A nanobody against brain fatty acid-binding protein

The starting design was a single-domain antibody of 119 residues, directed at brain fatty acid-binding protein, an intracellular lipid carrier. All structures and all effects on binding described here were computed rather than measured.

Target sequence: MVDAFCATWKLTDSQNFDEYMKALGVGFATRQVGNVTKPTVIISQEGGKVVIRTQCTFKNTEINFQLGEEFEETSIDDRNCKSVVRLDGDKLIHVQKWDGKETNCTREIKDGKMVVTLTFGDIVAVRCYEKA

Starting nanobody: EVQLLESGGGEVQPGGSLRLSCAASGFTFSTAIMSWYRQAPGKQREWVSHILPNGITLYAESVKGRFTISRDNAKNTLYLQMSSLRAEDTAVYYCARLVNFDRGDHFVWGQGTLVTVKP

Predicted complex (target, then binder):
């Protein structure tokens, strides 16, 4: 159930995120900012849709979607994506596709923490969030 | 529309100090990611420092402990306090605004202010 993900989450740990951003083509200056930014991610349900808001001091994004249905988004790093979010067991799996490429953002709850695994090709980054 | 106007450059002896200022207009300064870059003669422009809206600062290894970036949001002004200056710090210093957190490092640049460190 998506209910387990519905909370306000703050980033507390990040591994290999610079390599993930570099593989996506994010420029050096932007990656330096990304590496030191600790977003707040707010996940909620509204009227049969899931809403994910990401808040940083310099940029906020919001997506809303129905599980299993393709939607369009502009990612925080300014990619225009066609995306699908699905539940697979206890994992919330978000696939973004753009320019013939794809990346996977898989969220799961472990010991009350949200563990986010970001995959692009052979690159894997892990970002851990705790409830605010 | 967007303007960045640097000032405070000049000649200084090794070990000396200078404070650079950058007056900003045409955008919401308080939410902007602001930077200093420099370009020595015959070299490519190199990153010096960033400051985020929440006050987090980042520095190139070559300037850590000697340079301090700061901002005054009430005056829309970016600063670079330079101390323990060395000959290799001689460059044109540019104020820069990172336009968006996006895939490209898109900057708006000032015209630069010259810093010369000489004996």
């Amino acid at each position: 159930m998506v209910d387990a993900f519905c909370a306000t989450w703050k980033l507390t740990d990040s591994q290999n995120f610079d390599e993930y951003m570099k593989a996506l083509g994010v420029g050096f200056a932007t990656r330096q900012v990304g590496n030191v930014t600790k977003p707040t991610v707010i996940i909620s349900q509204e009227g049969g849709k899931v809403v994910i808001r990401t808040q940083c001091t310099f940029k906020n994004t919001e997506i809303n979607f129905q599980l299993g249905e393709e939607f369009e988004e502009t990612s925080i790093d300014d990619r225009n994506c066609k995306s699908v979010v699905r539940l697979d067991g206890d994992k919330l799996i978000h696939v973004q596709k753009w320019d013939g490429k794809e990346t996977n953002c898989t969220r799961e709850i472990k010991d009350g923490k949200m563990v986010v695994t970001l995959t692009f090709g052979d690159i894997v980054a892990v970002r851990c969030y705790e409830k605010a | 529309e967007v303007q960045l106007l640097e000032s405070g450059g000049g000649e200084v002896q090794p070990g000396g100090s200078l404070r650079l200022s950058c007056a900003a207009s045409g955008f919401t300064f308080s939410t902007a990611i602001m930077s200093w870059y420099r370009q020595a003669p015959g070299k490519q422009r190199e990153w010096v420092s960033h400051i985020l809206p929440n006050g987090i600062t980042l520095y190139a290894e070559s300037v850590k402990g000697r340079f301090t970036i700061s901002r005054d949001n009430a005056k829309n002004t970016l600063y670079l306090q330079m101390s323990s200056l060395r000959a290799e710090d001689t460059a044109v210093y540019y104020c820069a605004r990172l336009v968006n957190f996006d895939r490209g490092d898109h900057f708006v640049w000032g015209q630069g202010t010259l810093v010369t460190v000489k004996p």

Residues are numbered sequentially along each chain, not by an antibody convention. The nanobody sat over a helical stretch of the target, from F28 to V36, and the loops beside it. Its W47 and H50 met target Q32, while its I33, L52, I56 and L58 together covered target V33, V36 and F58. In the binder's third hypervariable loop, CDR3, F101 lay between the helix and target F58 and I76, and D102 and R103 reached target D77 to R79. Binder D105 and F107 lay by target A29, near the start of the helix.

1. The first mutant carried N54L in CDR2, where the asparagine had rested against T57 in a target loop. Predicted affinity was essentially unchanged, and the starting design remained the running best. Leucine made the same contact, suggesting that a more hydrophobic side chain had little to gain beside this threonine.

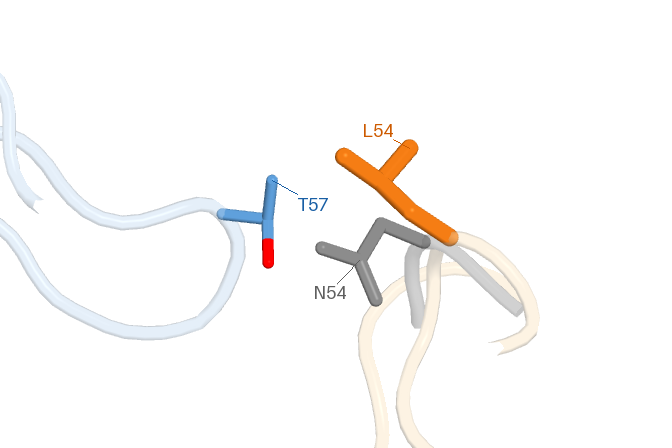
The N54L substitution beside target T57, with the old side chain in gray, the new one in orange and the target in blue. Here and below, any dashes link polar atoms that lie close in one sampled model; the text follows the consensus of the predictions, so the two can differ.

2. L52D/P53I/L98G altered CDR2 and CDR3 together. Binder L52 had lain against target V33, while P53 had grazed target T57 and L98 had grazed target T30 and V33. The mutant scored far below the running best and was dropped. It could not be placed reliably on the target. A carboxylate beside a valine, the loss of a rigid proline and the gap left by glycine were all plausible costs, but their effects could not be separated.

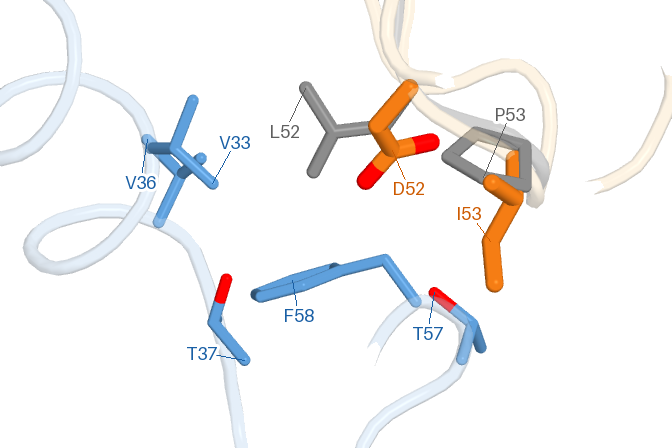
L52D and P53I laid onto the earlier design's pose, with target V33, V36, T37, T57 and F58.

3. N54S/L58H/F101L replaced the asparagine beside target T57, the leucine over target Q32 and V36, and the phenylalanine that touched target T30, V33, G34, F58 and I76 and made a backbone hydrogen bond with K59. The modelled interaction became much weaker, so the starting design stayed. No dependable binding geometry emerged. Two nonpolar contacts had been altered at once, and the loss could not be assigned to any one substitution.

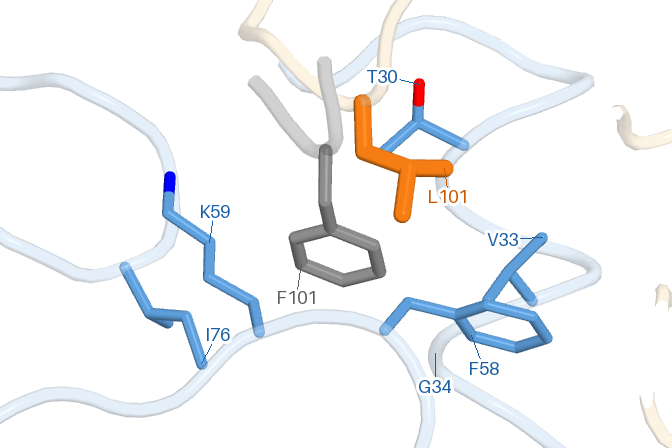
F101L among target T30, V33, G34, F58, K59 and I76.

4. F107Y added a hydroxyl to the CDR3 ring that had leaned on target A29. This mutant underperformed the running best in silico and was not kept. Tyrosine only brushed the alanine, and packing was also lost between binder H50 and target Q32 and between binder I56 and target V36. Accommodating the polar group may have shifted the nanobody along the helix.

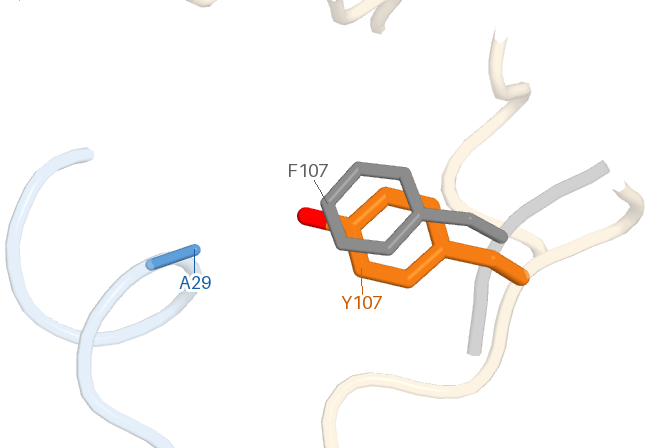
F107Y next to target A29.

5. L58F put an aromatic ring in place of the CDR2 leucine that covered target Q32 and V36. Predicted affinity was lower, and leucine was retained. Phenylalanine reached the same two residues, but binder H50 lost its packing against target A29 and Q32, and binder F101 parted from target G34. The bulkier side chain probably held its neighbours away from the helix.

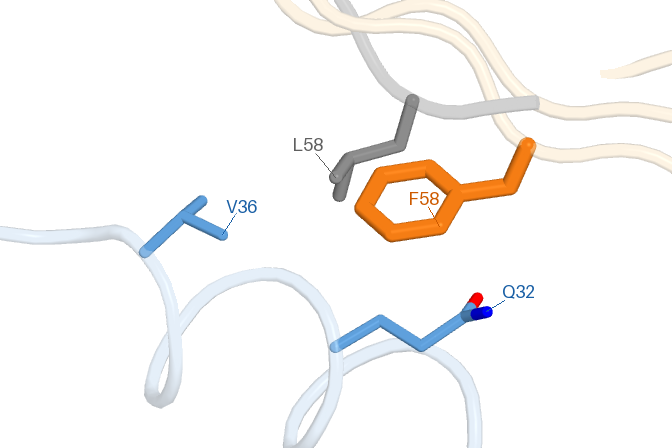
L58F with target Q32 and V36.

6. N100V changed a CDR3 asparagine that had made only glancing contact with target T30. The mutant scored above the starting design and became the running best. Valine settled against target T30 and F58, and binder L98 gained contact with target A29, although binder H50 lost that alanine and binder F101 lost target V33 and G34. A compact nonpolar group likely suited the threonine methyl and the aromatic ring better than an amide, which is costly to remove from water.

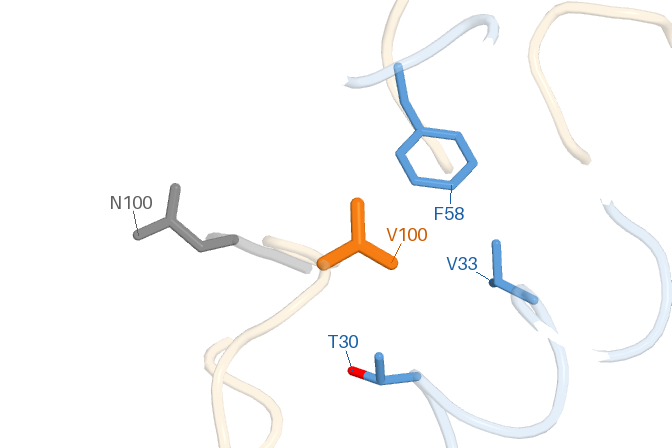
N100V with target T30, V33 and F58.

7. D102R, made with N100V in place, reversed the charge of a CDR3 residue that by then had no persistent target contact. The modelled interaction was about as strong as before, and the substitution was not adopted. Arginine formed a salt bridge with target D78, while the neighbouring binder R103 lost one with target D77. One ion pair seems simply to have been traded for another.

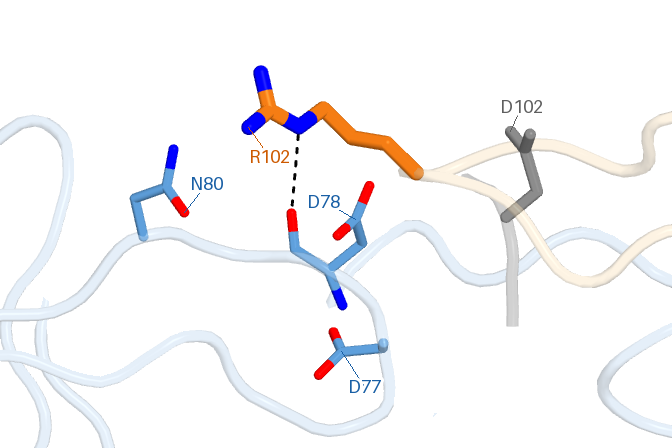
D102R near target D77, D78 and N80.

8. L58E/V100L/R103P replaced the leucine on target Q32 and V36, the valine on target T30 and F58, and an arginine with several partners. That arginine had paired with target D77, hydrogen-bonded to the backbone of target L24 and touched target G25 and R79. Predicted affinity fell sharply, and the N100V design stood. The mutant's position on the target was uncertain. Charge against the helix, extra bulk at position 100 or a proline constraint on CDR3 could each have contributed.

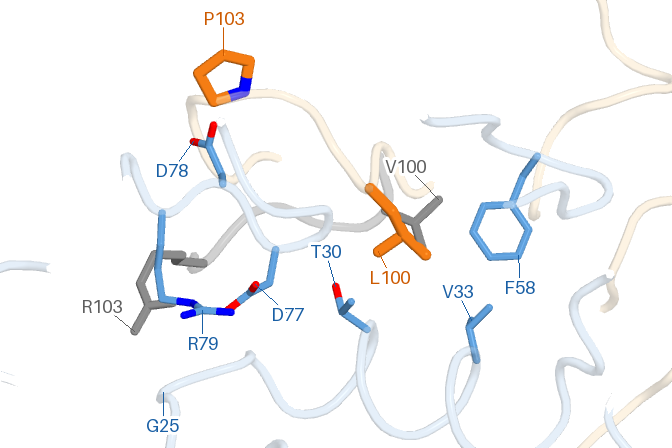
R103P and V100L laid onto the earlier design's pose, with target G25, T30, V33, F58, D77, D78 and R79.

9. L58S/F101N/R103Q introduced three neutral polar residues. Binder L58 and R103 had the contacts just described, and binder F101 lay against target F58 and K59. The mutant fell far short of the running best in silico and was discarded. No trustworthy complex was obtained. Removing two hydrophobic side chains and a positive charge together may have cost too much, although the share of each was unknown.

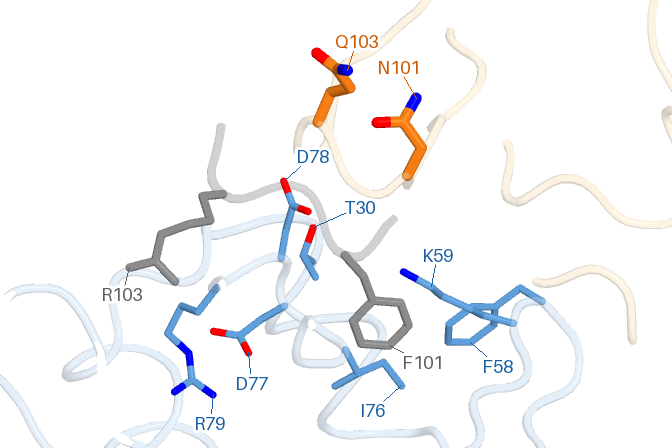
R103Q and F101N superimposed on the earlier design's pose, with target T30, F58, K59, I76, D77, D78 and R79.

10. D105T replaced a CDR3 aspartate that sat against target G27 and A29 and hydrogen-bonded to the backbone of target F28, A29 and T30, as well as to the T30 side chain. The modelled interaction weakened greatly, so aspartate stayed. The mutant had no well-defined placement. The first turn of a helix exposes backbone NH groups and carries a partial positive charge, and a neutral, branched threonine probably could not cap it as the carboxylate had.

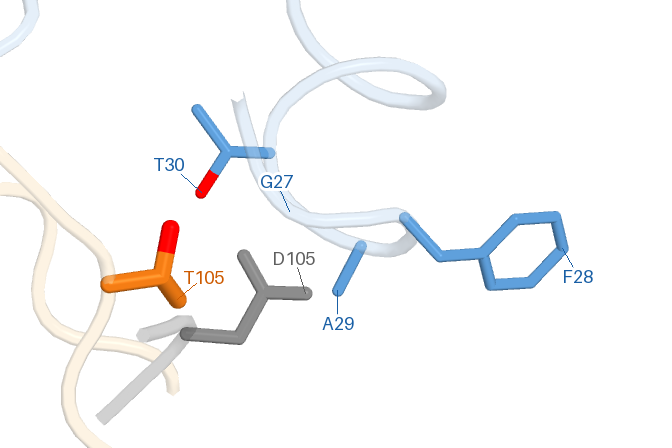
D105T laid onto the earlier design's pose, with target G27, F28, A29 and T30.

11. F107L exchanged the binder's ring on target A29 for a smaller aliphatic group. The mutant scored below the running best and was set aside. Leucine kept no lasting contact with the target. Taken with F107Y, this suggested a close fit for phenylalanine, with leucine too short to reach and tyrosine too long or too polar.

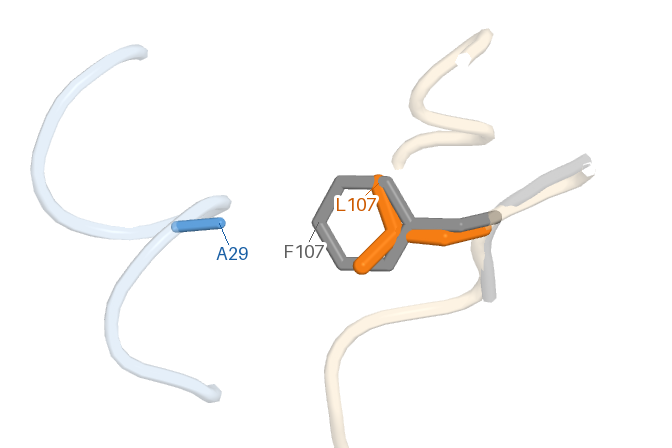
F107L next to target A29.

12. L98R placed a long, charged side chain at the base of CDR3, where leucine had touched target A29. Predicted affinity was much lower, and the running best was unchanged. Arginine lay against target T30 and hydrogen-bonded to it, and binder F101 and D102 gained contacts too, but binder V100 lost target F58. These changes did not readily explain so large a drop. Partly burying a positive charge near the positive end of the helix may have outweighed the new bonds.

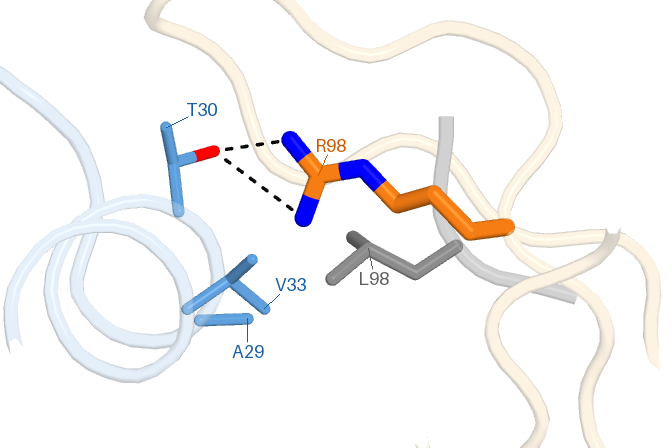
L98R with target A29, T30 and V33.

13. N54D converted a CDR2 amide to a carboxylate, at a position with no stable target contact in the running best. The modelled interaction grew stronger, and N54D/N100V was carried forward. Aspartate rested against target T57. Leucine had made that contact earlier without benefit, so touching the threonine was unlikely to be the whole reason. An effect of the charge or of loop conformation was possible, but the contacts did not establish either.

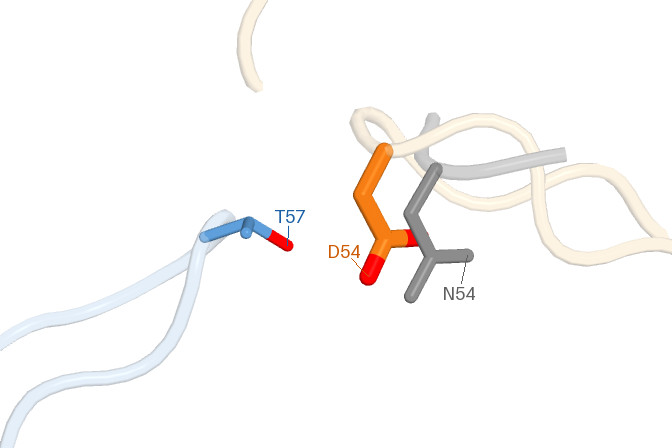
N54D beside target T57.

14. F101G/D102R/H106Y changed three CDR3 residues. In the running best, F101 lay against target T30, F58 and I76, D102 made a backbone hydrogen bond with target T30, and H106 had no regular partner on the target. The mutant outperformed that design in silico and replaced it. G101 only skimmed target K59, I76 and D78, R102 only skimmed target D77 and D78, and Y106 made no consistent contact. Binder R103 moved against target D78, giving up target L24, D77 and R79. With contacts mostly lost, the gain had no evident explanation. Glycine may have let the loop relax, but no single substitution could be credited, and D102R alone had been neutral in an earlier background.

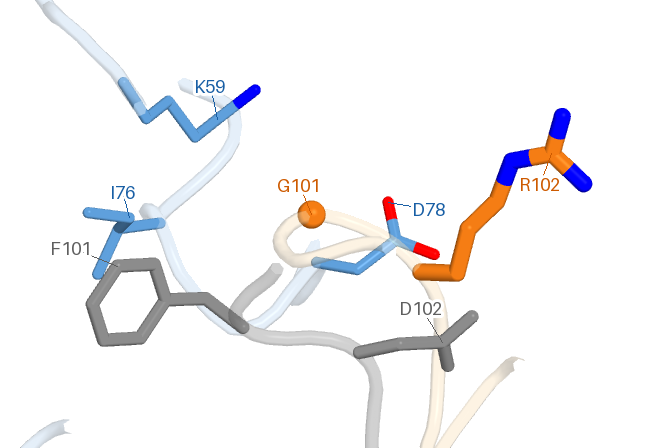
F101G and D102R with target K59, I76 and D78, the old binder laid onto the new pose.

15. D105K reversed the charge of the binder residue that still touched target G27 and hydrogen-bonded to target F28, A29 and T30. Predicted affinity dropped steeply, and the substitution was rejected. The mutant's orientation on the target could not be settled. Lysine's ammonium group cannot accept hydrogen bonds from backbone NH groups, and its charge would be expected to oppose this end of the helix.

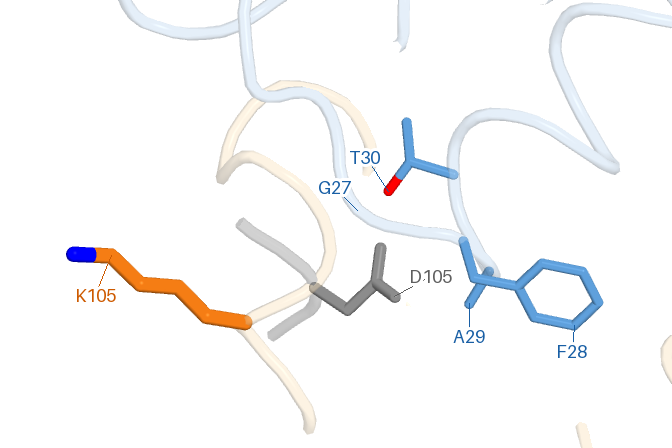
D105K with target G27, F28, A29 and T30.

16. D105S put a small hydroxyl side chain in place of the same helix-capping aspartate. The mutant scored far below the running best, which was kept. Serine retained a hydrogen bond to target T30 but lost those to the helix backbone. Elsewhere, binder W47 gained contact with target F28, and binder R103 left target D78. Alongside the threonine and lysine results, this implied that polarity alone was insufficient and that the site favored a carboxylate.

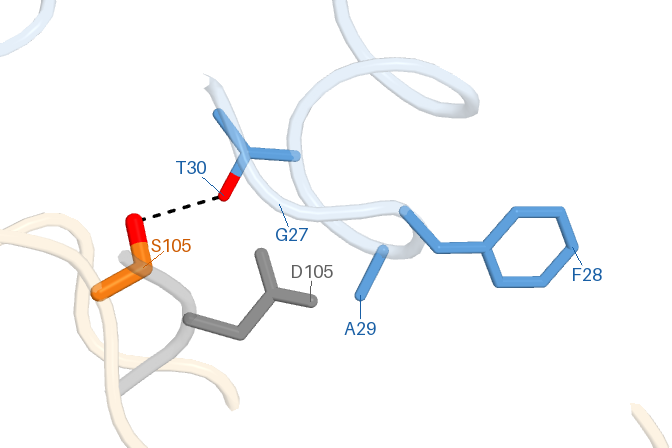
D105S with target G27, F28, A29 and T30.

17. T31D/I33L/D54N combined two CDR1 substitutions with a reversion in CDR2. Binder T31 had lightly touched target T57 and F58, I33 had nestled against target V33 and F58, and D54 had met target T57. The modelled interaction was far weaker, and the mutant was not retained. It yielded no reliable arrangement of the complex. The reversion undid an earlier gain, and the new charge or altered branching beside target F58 may have added to the cost, though neither was tested alone.

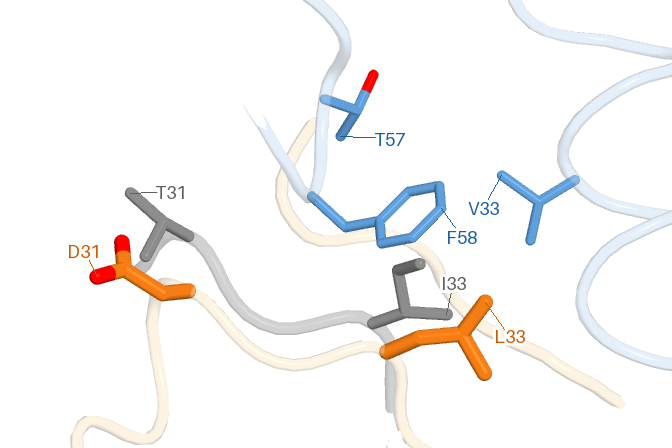
I33L and T31D with target V33, T57 and F58.

The best design overall was mutant 14, which differed from the start by N54D/N100V/F101G/D102R/H106Y. Its predicted affinity was far higher than that of the starting nanobody, and its interface was modelled with confidence.

Final nanobody: EVQLLESGGGEVQPGGSLRLSCAASGFTFSTAIMSWYRQAPGKQREWVSHILPDGITLYAESVKGRFTISRDNAKNTLYLQMSSLRAEDTAVYYCARLVVGRRGDYFVWGQGTLVTVKP

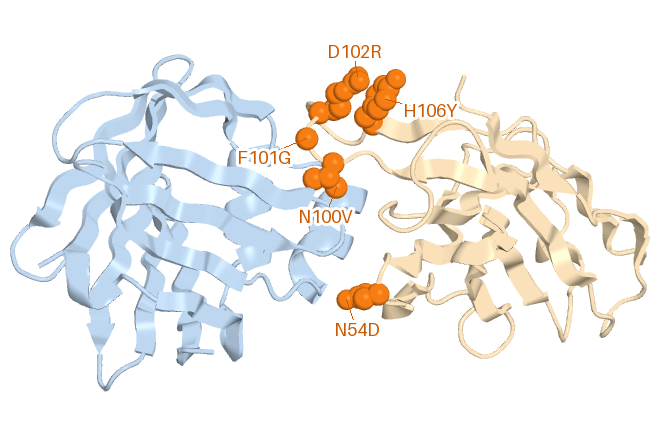
The whole final complex, with the target in pale blue, the binder in pale orange and the side chains that differ from the start as orange spheres.

The predictions most clearly favored an aspartate at binder position 105, capping the target helix at F28, A29 and T30. Threonine, serine and lysine each carried a large penalty there. Around this cap they favored nonpolar side chains of closely matched size: phenylalanine at 107 and leucine at 98 against target A29, valine at 100 against target F58 and I76, and leucine at 58 over target Q32 and V36. Binder I33, W47, H50, L52, P53 and I56 completed the surface facing the helix and the target's T57 and F58 loop, although none was varied alone.

Beside target T57, aspartate was preferred at binder position 54. The CDR3 tip allowed more change, accepting glycine at 101 in company with R102 and Y106, while binder R103 kept contact with target D78. The changes to avoid, on these calculations, were removing the capping carboxylate, placing arginine at 98, enlarging 58 to phenylalanine, and exchanging the ring at 107 for leucine or tyrosine. Additional contacts alone were a poor guide to predicted affinity, which appeared to depend more on suitable charge and fit around the helix.